The target was UPF0235 protein C0J27_04235 from Candidatus Dependentiae, possibly a single domain of it: MALRLEIKVVPCSGKLHFALDKQQRLKCYLKAAPQDGQANYELIKFIAKSCGVTQADVDIVAGLISRNKVLLITTCLSYEQFLHKVGLEKQVEIF

The starting binder was a nanobody (VHH): QVQLVESGGGLVQPGRSLRLSCAASGYPLSLKAVAWYRQAPGKQRELVASIYSSGSTEYADSVKGRFTISRDNGKNTVYLQMNSLKPEDTAVYYCNVASMPYWGQGTQVTVSS

Here is the predicted structure of the unmutated complex.
């Protein structure tokens, strides 16, 4: 029903892509400057496209003025499915 | 179409208060994060206050304790209560919905003796 993402944003990076850091925390590199809500808008667009949803389905629910943001996305994707869809994997040892 | 209209600015003396309004038509403000920004002459536009769909709020350090953001969903309006105004609060104030890439004309706030 909804996917909650905690994400660290890196604006002005010259890139538009996701990564995981060494602690497996999600990062999003953005080309946009942090000013005038530009990075937030680019983030919302990129998340919506990556999840196959509209921008209306993506809400920043915390950290609008911070690099550390929380998003709520109206989607059927799990976090693991999202990571796989954007070309990342989280090692999970469950059997 | 979606419209955001800022109002409530003016010229005031330091220490006084103003209440800004951001009225929306064509889009429910309760659905997304809404923020107030300001731009002083010669400076970059900065975010000063946010209200989230949950109703929780966040503030820039420069205005914390003096400004209060609130929302009236029945009027589809977001407010910024600005108390203890200082000359450095002088700016054009804009509201913005994070998922929307446009800016209005804003409302001028001037704090001067």
């Amino acid at each position: 029903m909804a996917l909650r993402l905690e994400i660290k944003v890196v604006p002005c990076s010259g890139k538009l892509h996701f990564a995981l850091d060494k602690q497996q925390r999600l990062k999003c590199y953005l080309k946009a400057a942090p000013q005038d809500g530009q990075a937030n808008y680019e983030l919302i667009k990129f998340i919506a496209k990556s999840c196959g949803v509209t921008q209306a389905d993506v809400d920043i629910v915390a950290g609008l003025i911070s690099r550390n943001k929380v998003l709520l996305i109206t989607t059927c994707l799990s976090y693991e499915q999202f990571l796989h869809k954007v070309g990342l994997e989280k090692q999970v040892e469950i059997f | 179409q979606v419209q955001l209209v800022e109002s409530g600015g003016g010229l005031v003396q330091p220490g006084r208060s103003l209440r800004l309004s951001c009225a929306a038509s064509g889009y429910p403000l309760s659905l997304k994060a809404v923020a107030w920004y300001r731009q002083a002459p010669g400076k970059q536009r900065e975010l000063v206050a946010s209200i989230y769909s949950s109703g929780s709020t966040e503030y820039a350090d420069s205005v914390k304790g003096r400004f209060t953001i609130s929302r009236d969903n029945g009027k589809n309006t977001v407010y910024l209560q600005m108390n203890s105004l200082k000359p450095e609060d002088t700016a054009v104030y804009y509201c913005n919905v994070a998922s929307m890439p446009y800016w209005g004309q804003g409302t001028q706030v001037t704090v001067s003796s």

The site on the target comprised helical residues (Asn40, Tyr41, Ile44, Gln55, Ala56), a strand (Val58 to Ala62) and two loop stretches (Gln35 to Gly37, Gly63 to Ile65). The binder's CDR1 and CDR2 lay against the strand and the loop following it, CDR3 faced the helical part, and framework residues met both loops. Numbering runs sequentially along each chain and follows no antibody scheme.

All structures, and every verdict on whether a swap strengthened, weakened or preserved binding, were computed rather than measured. Each candidate was made from the best design so far and compared with it.

## Candidate 1

Here Ser53 to Leu and Ser56 to Pro in CDR2 were examined with Ser99 to Arg in CDR3. Predicted binding was greatly diminished. Ser53 had hydrogen-bonded to the target's Asp59, which a leucine side chain cannot do. Ser56 had grazed the target's Val61, and Ser99 had rested against its Ile44. The candidate could not be placed reliably on the target, so no single swap could be blamed. The starting design stayed.

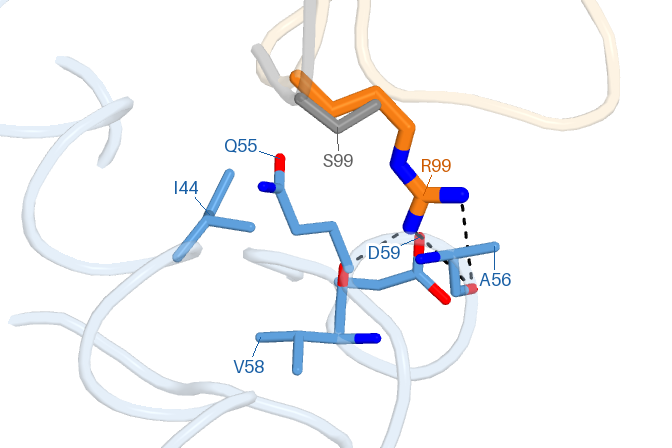
Ser99 to Arg beside target Ile44, Gln55 and Val58, with the old side chain gray, the new one orange and target residues blue. Only one of the repeated predictions is pictured each time, with dashes for its possible hydrogen bonds; the text goes by what most predictions agree on, which may be fewer bonds.

## Candidate 2

Lys32 to His (CDR1), Glu58 to Asp (CDR2) and Pro101 to Asp (CDR3) probably left the binder binding more tightly, according to the prediction. Like the lysine, His32 hydrogen-bonded to the backbone of the target's Ala56 and Val58 and packed against Ala56 and Asp59. The shorter Asp58 gave up a hydrogen bond to the target's Gly63 backbone, while Asp101 lay against its Tyr41 as proline had. These contacts did not explain the gain. All three swaps were carried forward.

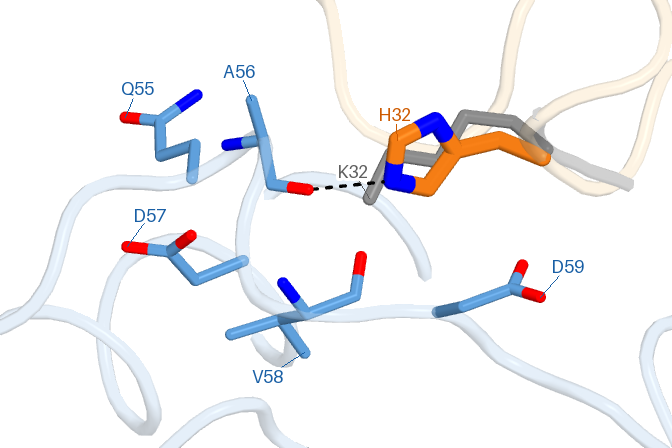
Lys32 to His near target Ala56, Val58 and Asp59.

## Candidate 3

With Tyr52 to Val in CDR2, the modelled binder appeared to bind far less tightly. The tyrosine had covered the target's Ile60, Val61, Ala62 and Leu64 and hydrogen-bonded to the backbone of Gly63 and Leu64. With valine, no dependable complex emerged. A short, purely hydrocarbon side chain presumably could neither span that patch nor satisfy its backbone groups. Tyr52 was retained.

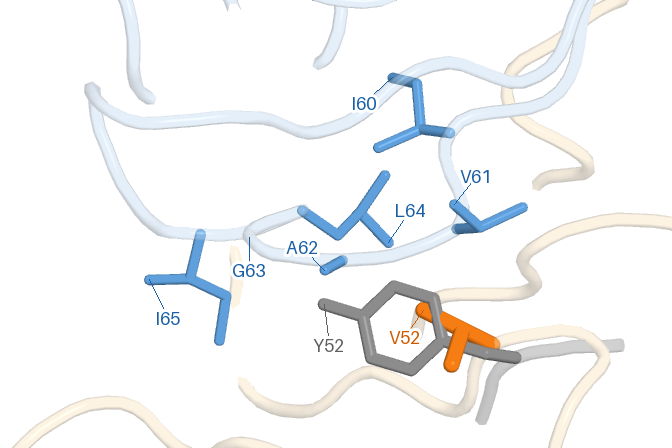
Tyr52 to Val against the target stretch from Ile60 to Ile65.

## Candidate 4

Here Tyr52 to Trp was examined together with Asp101 to Met. Computed binding dropped sharply, and the binder's placement became uncertain. Tryptophan is aromatic but bulkier than tyrosine and lacks its hydroxyl, so it may have fitted poorly around the target's Leu64. Methionine also replaced the residue touching the target's Tyr41, and the two effects could not be separated. Neither swap was kept.

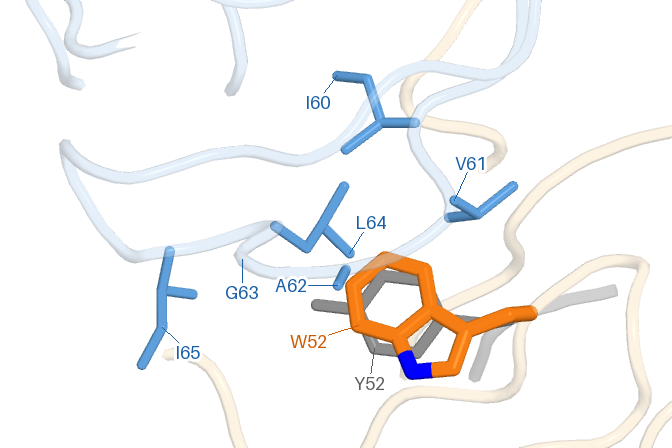
Tyr52 to Trp beside target Ile60, Val61, Gly63 and Leu64.

## Candidate 5

Leu31 to Met in CDR1, with Ser53 to Arg and Asp58 to Glu in CDR2, probably left the modelled binder binding less tightly. Arg53 replaced serine's hydrogen bond to the target's Asp59 with a salt bridge and packed against its Val61. Positions 31 and 58 made only glancing contacts, before and after. However, His32 lost its bond to the target's Val58 backbone, suggesting that the new charge pair came at a cost nearby. The candidate was dropped.

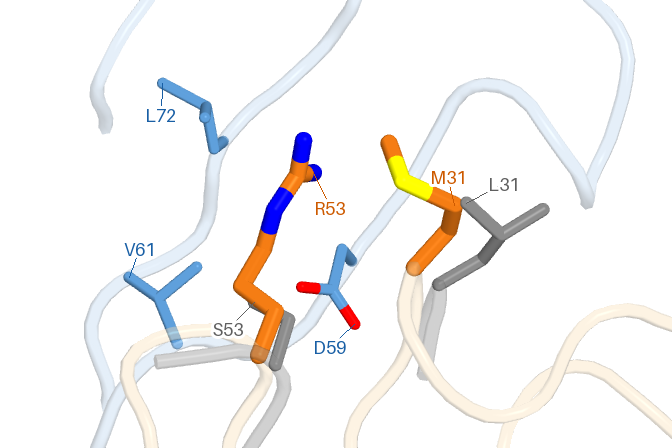
Ser53 to Arg and Leu31 to Met near target Asp59 and Val61.

## Candidate 6

With Val34 to Thr in CDR1, the binder appeared in the model to bind more tightly. Neither residue touched the target consistently. The new contacts were in CDR3, where Ser99 hydrogen-bonded to the target's Val58 backbone and Met100 packed against its Ala56. Threonine is shaped like valine but carries a hydroxyl, and it may have altered how the binder's loops settled. This became the best design so far.

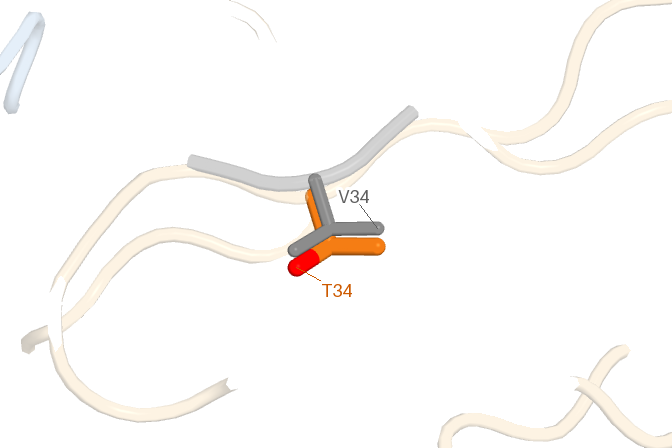
Val34 to Thr, with no target residue close enough to be drawn.

## Candidate 7

Here Ala33 to Thr in CDR1 was examined. Binding was predicted to be diminished by it. Threonine kept alanine's backbone hydrogen bond to the target's Asp59 and added bonds to Asp59 and the Ile60 backbone. Yet packing against the target's Leu64 disappeared, as did the bond from the binder's Ser53 to Asp59. The new hydroxyl may have competed with Ser53 for the same carboxylate. Ala33 stayed.

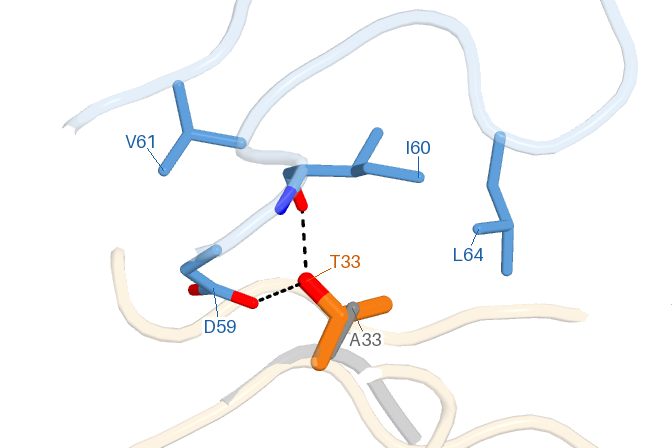
Ala33 to Thr beside target Asp59, Ile60 and Leu64.

## Candidate 8

Pro28 to Ala in CDR1 and Ser56 to Gly in CDR2 probably left the binder binding more tightly, as computed. Neither position had a lasting contact with the target before or after, so contacts offered no explanation. Both swaps allow more backbone freedom, which might have helped the loops seat themselves. The pair was carried forward, with their separate contributions unknown.

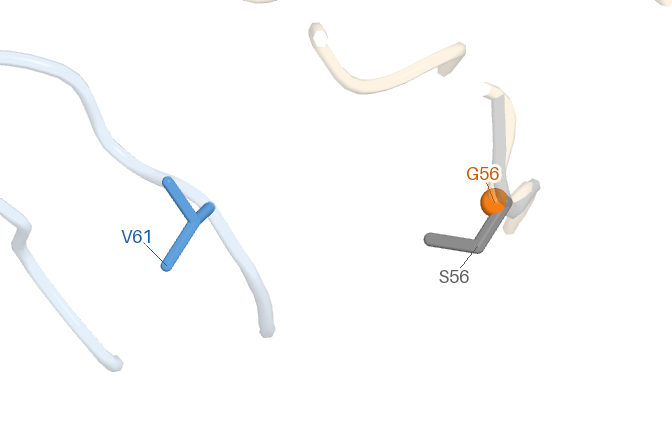
Ser56 to Gly near target Val61.

## Candidate 9

With Ser50 to Asn and Ser53 to Gly, both in CDR2, predicted binding appeared far weaker. Ser50 had packed against the target's Leu64, and Ser53 had bonded to its Asp59. The candidate gave no trustworthy bound structure. A larger polar group beside the leucine, the missing hydroxyl at position 53, or both could have been responsible. Both serines were retained.

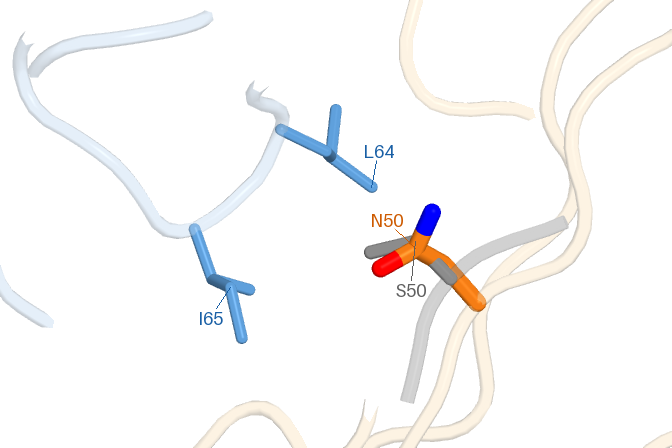
Ser50 to Asn near target Leu64 and Ile65.

## Candidate 10

Here Ser53 to Arg was examined alone. Predicted binding was greatly diminished by it. This time arginine formed no salt bridge and merely brushed the target's Asp59, where serine had made a hydrogen bond. In CDR3, Ser99 lost its bond to the target's Val58 backbone, and Met100 came away from its Ala56. As in candidate 5, the long side chain seemed to disturb other contacts despite its complementary charge. It was discarded.

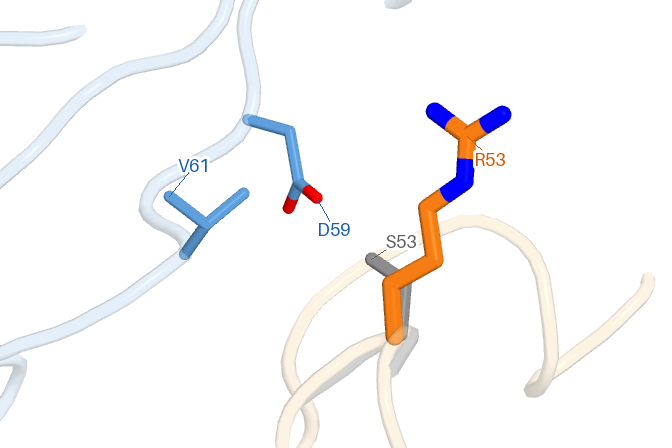
Ser53 to Arg beside target Asp59 and Val61.

## Candidate 11

Asp101 to Gly in CDR3 probably left the modelled binder binding about as tightly as before. Aspartate had packed against the target's Tyr41, whereas glycine hardly reached it. That side-chain contact therefore seemed to contribute little. The best design so far kept Asp101.

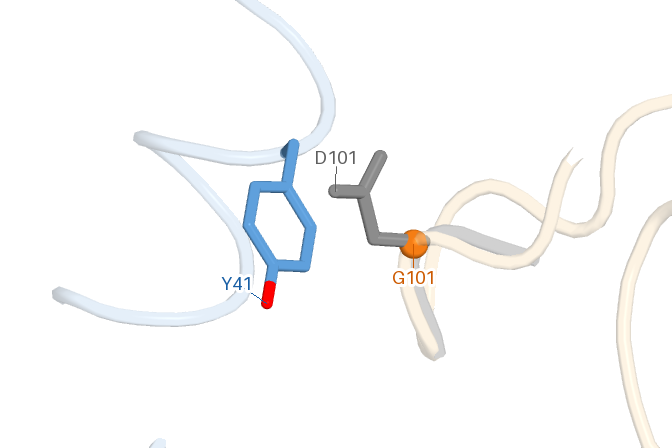
Asp101 to Gly near target Tyr41.

## Candidate 12

With Ser50 to Asp in CDR2, the binder appeared to bind less tightly in the prediction. Both residues packed against the target's Leu64, so the contacts alone did not account for the decline. Pressing a carboxylate against a hydrophobic side chain probably carried a cost in lost hydration that a small, neutral serine avoided. Ser50 stayed.

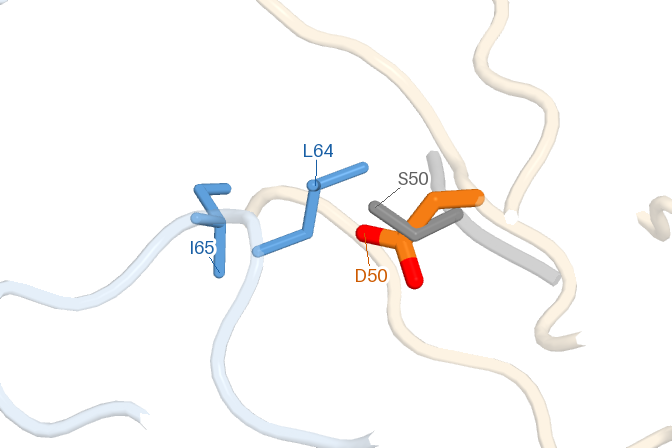
Ser50 to Asp beside target Leu64 and Ile65.

## Candidate 13

Here Tyr52 to Met, Ser99 to Asn and Asp101 to Ser were examined. Computed binding was much diminished. Met52 touched only the target's Val61 and Leu64, losing Ile60, Ala62 and both backbone hydrogen bonds. Asn99 kept serine's contacts and added a bond to the target's Gln55 backbone, and Ser101 still met its Tyr41.

Elsewhere, Ala33 and Asp58 gained packing on the target's Leu64 and Ile65 respectively, but Ala33 lost its bond to Asp59 and Met100 left Ala56. Given candidate 3, losing the tyrosine was the likeliest cause, though it was not isolated here. Nothing was carried forward.

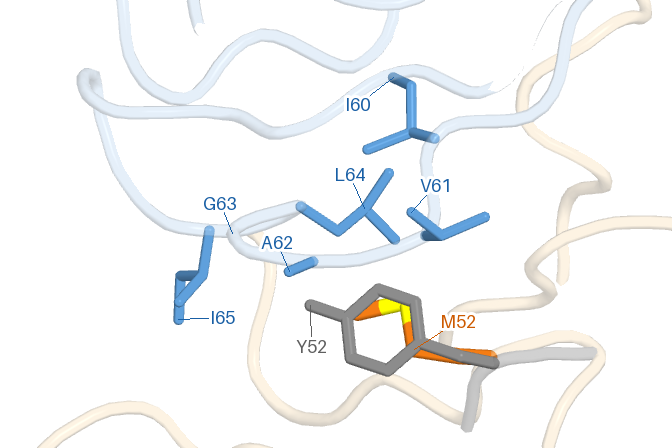
Tyr52 to Met against target residues Ile60 to Ile65.

## Candidate 14

Gly56 to Arg in CDR2 probably left the binder binding far less tightly, as modelled. Glycine had made no sustained contact, and arginine only skimmed the target's Val61 and Ala62, while the binder's Ala33 gained packing on Leu64. These small changes did not explain so large a loss. The loop may have favored a small residue here, or the charge may have suited those nonpolar neighbours poorly. Gly56 was retained.

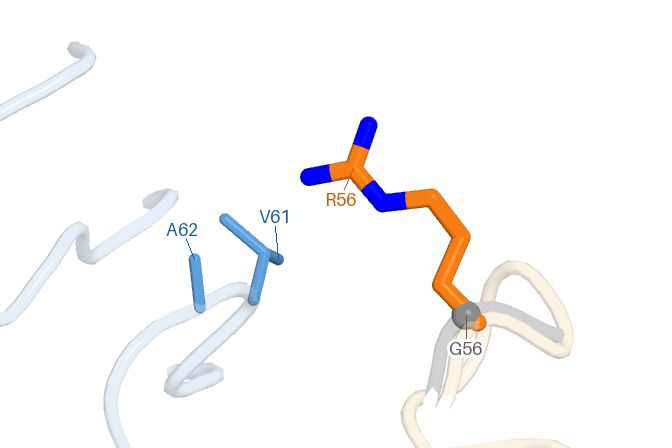
Gly56 to Arg near target Val61 and Ala62.

## Candidate 15

With His32 to Trp and Ser53 to Lys, the binder appeared to have far lower predicted affinity. His32 had bonded to the target's Ala56 backbone and packed against Ala56 and Asp59, while Ser53 had bonded to Asp59. No convincing complex was obtained after the swaps. Two larger side chains may have crowded that aspartate, although their effects could not be told apart. Both were rejected.

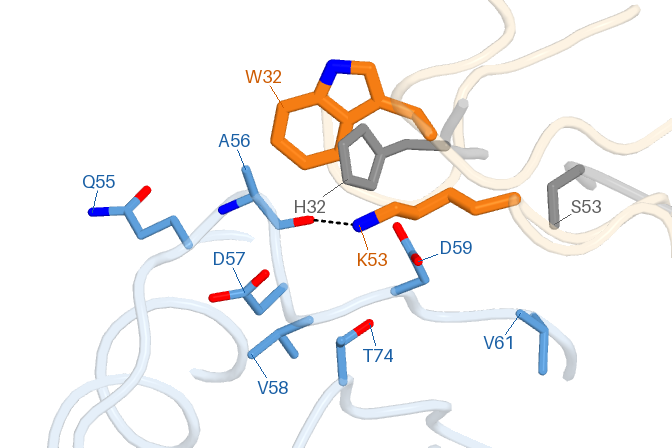
His32 to Trp and Ser53 to Lys around target Ala56, Asp59 and Val61.

## Candidate 16

Here three CDR3 swaps were examined: Ala98 to Trp, Met100 to Tyr and Asp101 to Leu. Predicted binding fell steeply. Ala98 had lightly touched the target's Asn40, Tyr41, Ile44 and Leu64, whereas Trp98 packed against Ala56. Position 100 moved from the target's Gln55 and Ala56 to its Tyr41, which Leu101 also contacted.

Asp58 gained packing on the target's Ile65, but Ala33 lost its bond to Asp59, and framework Tyr37 and Arg45 lost, respectively, packing on Gly37 and a backbone bond to Asp36. The added bulk seemed to have shifted the whole binder. The swaps were not kept.

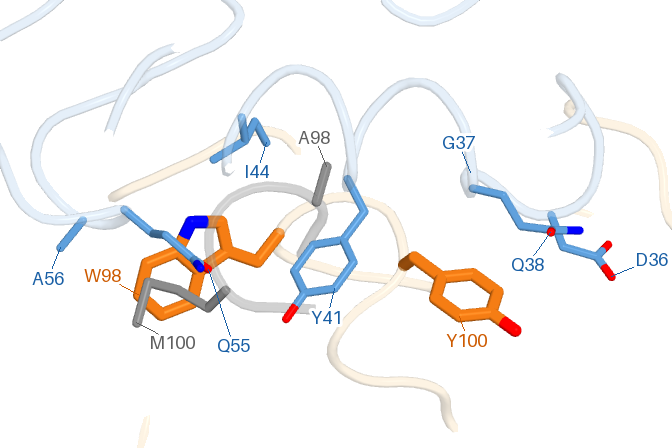
Ala98 to Trp and Met100 to Tyr among target Tyr41, Ile44, Gln55 and Ala56.

## The final design

Candidate 8 was the best overall: QVQLVESGGGLVQPGRSLRLSCAASGYALSLHATAWYRQAPGKQRELVASIYSSGGTDYADSVKGRFTISRDNGKNTVYLQMNSLKPEDTAVYYCNVASMDYWGQGTQVTVSS

It carried Pro28 to Ala, Lys32 to His, Val34 to Thr, Ser56 to Gly, Glu58 to Asp and Pro101 to Asp. Its interface was modelled with confidence, and its predicted binding was far better than the starting design's.

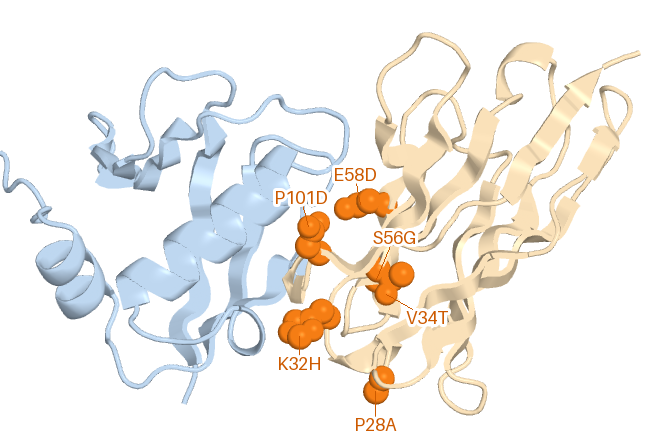
The whole final complex, with the target pale blue, the binder pale orange and side chains that differ from the start as orange spheres.

## What this target wants

The predictions favored tyrosine at binder position 52, covering the target's hydrophobic patch from Ile60 to Leu64 and bonding to its backbone. Around the target's Asp59 they favored compact residues: Ser53 as a hydrogen-bond partner, Ala33 bonding through its backbone, and His32 reaching the neighbouring Ala56. Beside the target's Leu64, small, neutral Ser50 was preferred.

In CDR3, Ser99 and Met100 engaged the target's Ile44, Gln55, Ala56 and Val58, while position 101 tolerated glycine. Framework Tyr37, Gln44 and Arg45 held the target's loop around Asp36, and Leu47 covered its Leu64 and Ile65, though these four were never varied. Outside direct contact, the predictions favored Thr34 and, as a pair, Ala28 and Gly56.

They disfavored replacing Tyr52, arginine at 53 or 56, aspartate at 50, threonine at 33, and several bulky residues together in CDR3. An extra hydrogen bond or salt bridge did not improve predicted binding when established contacts were lost along with it.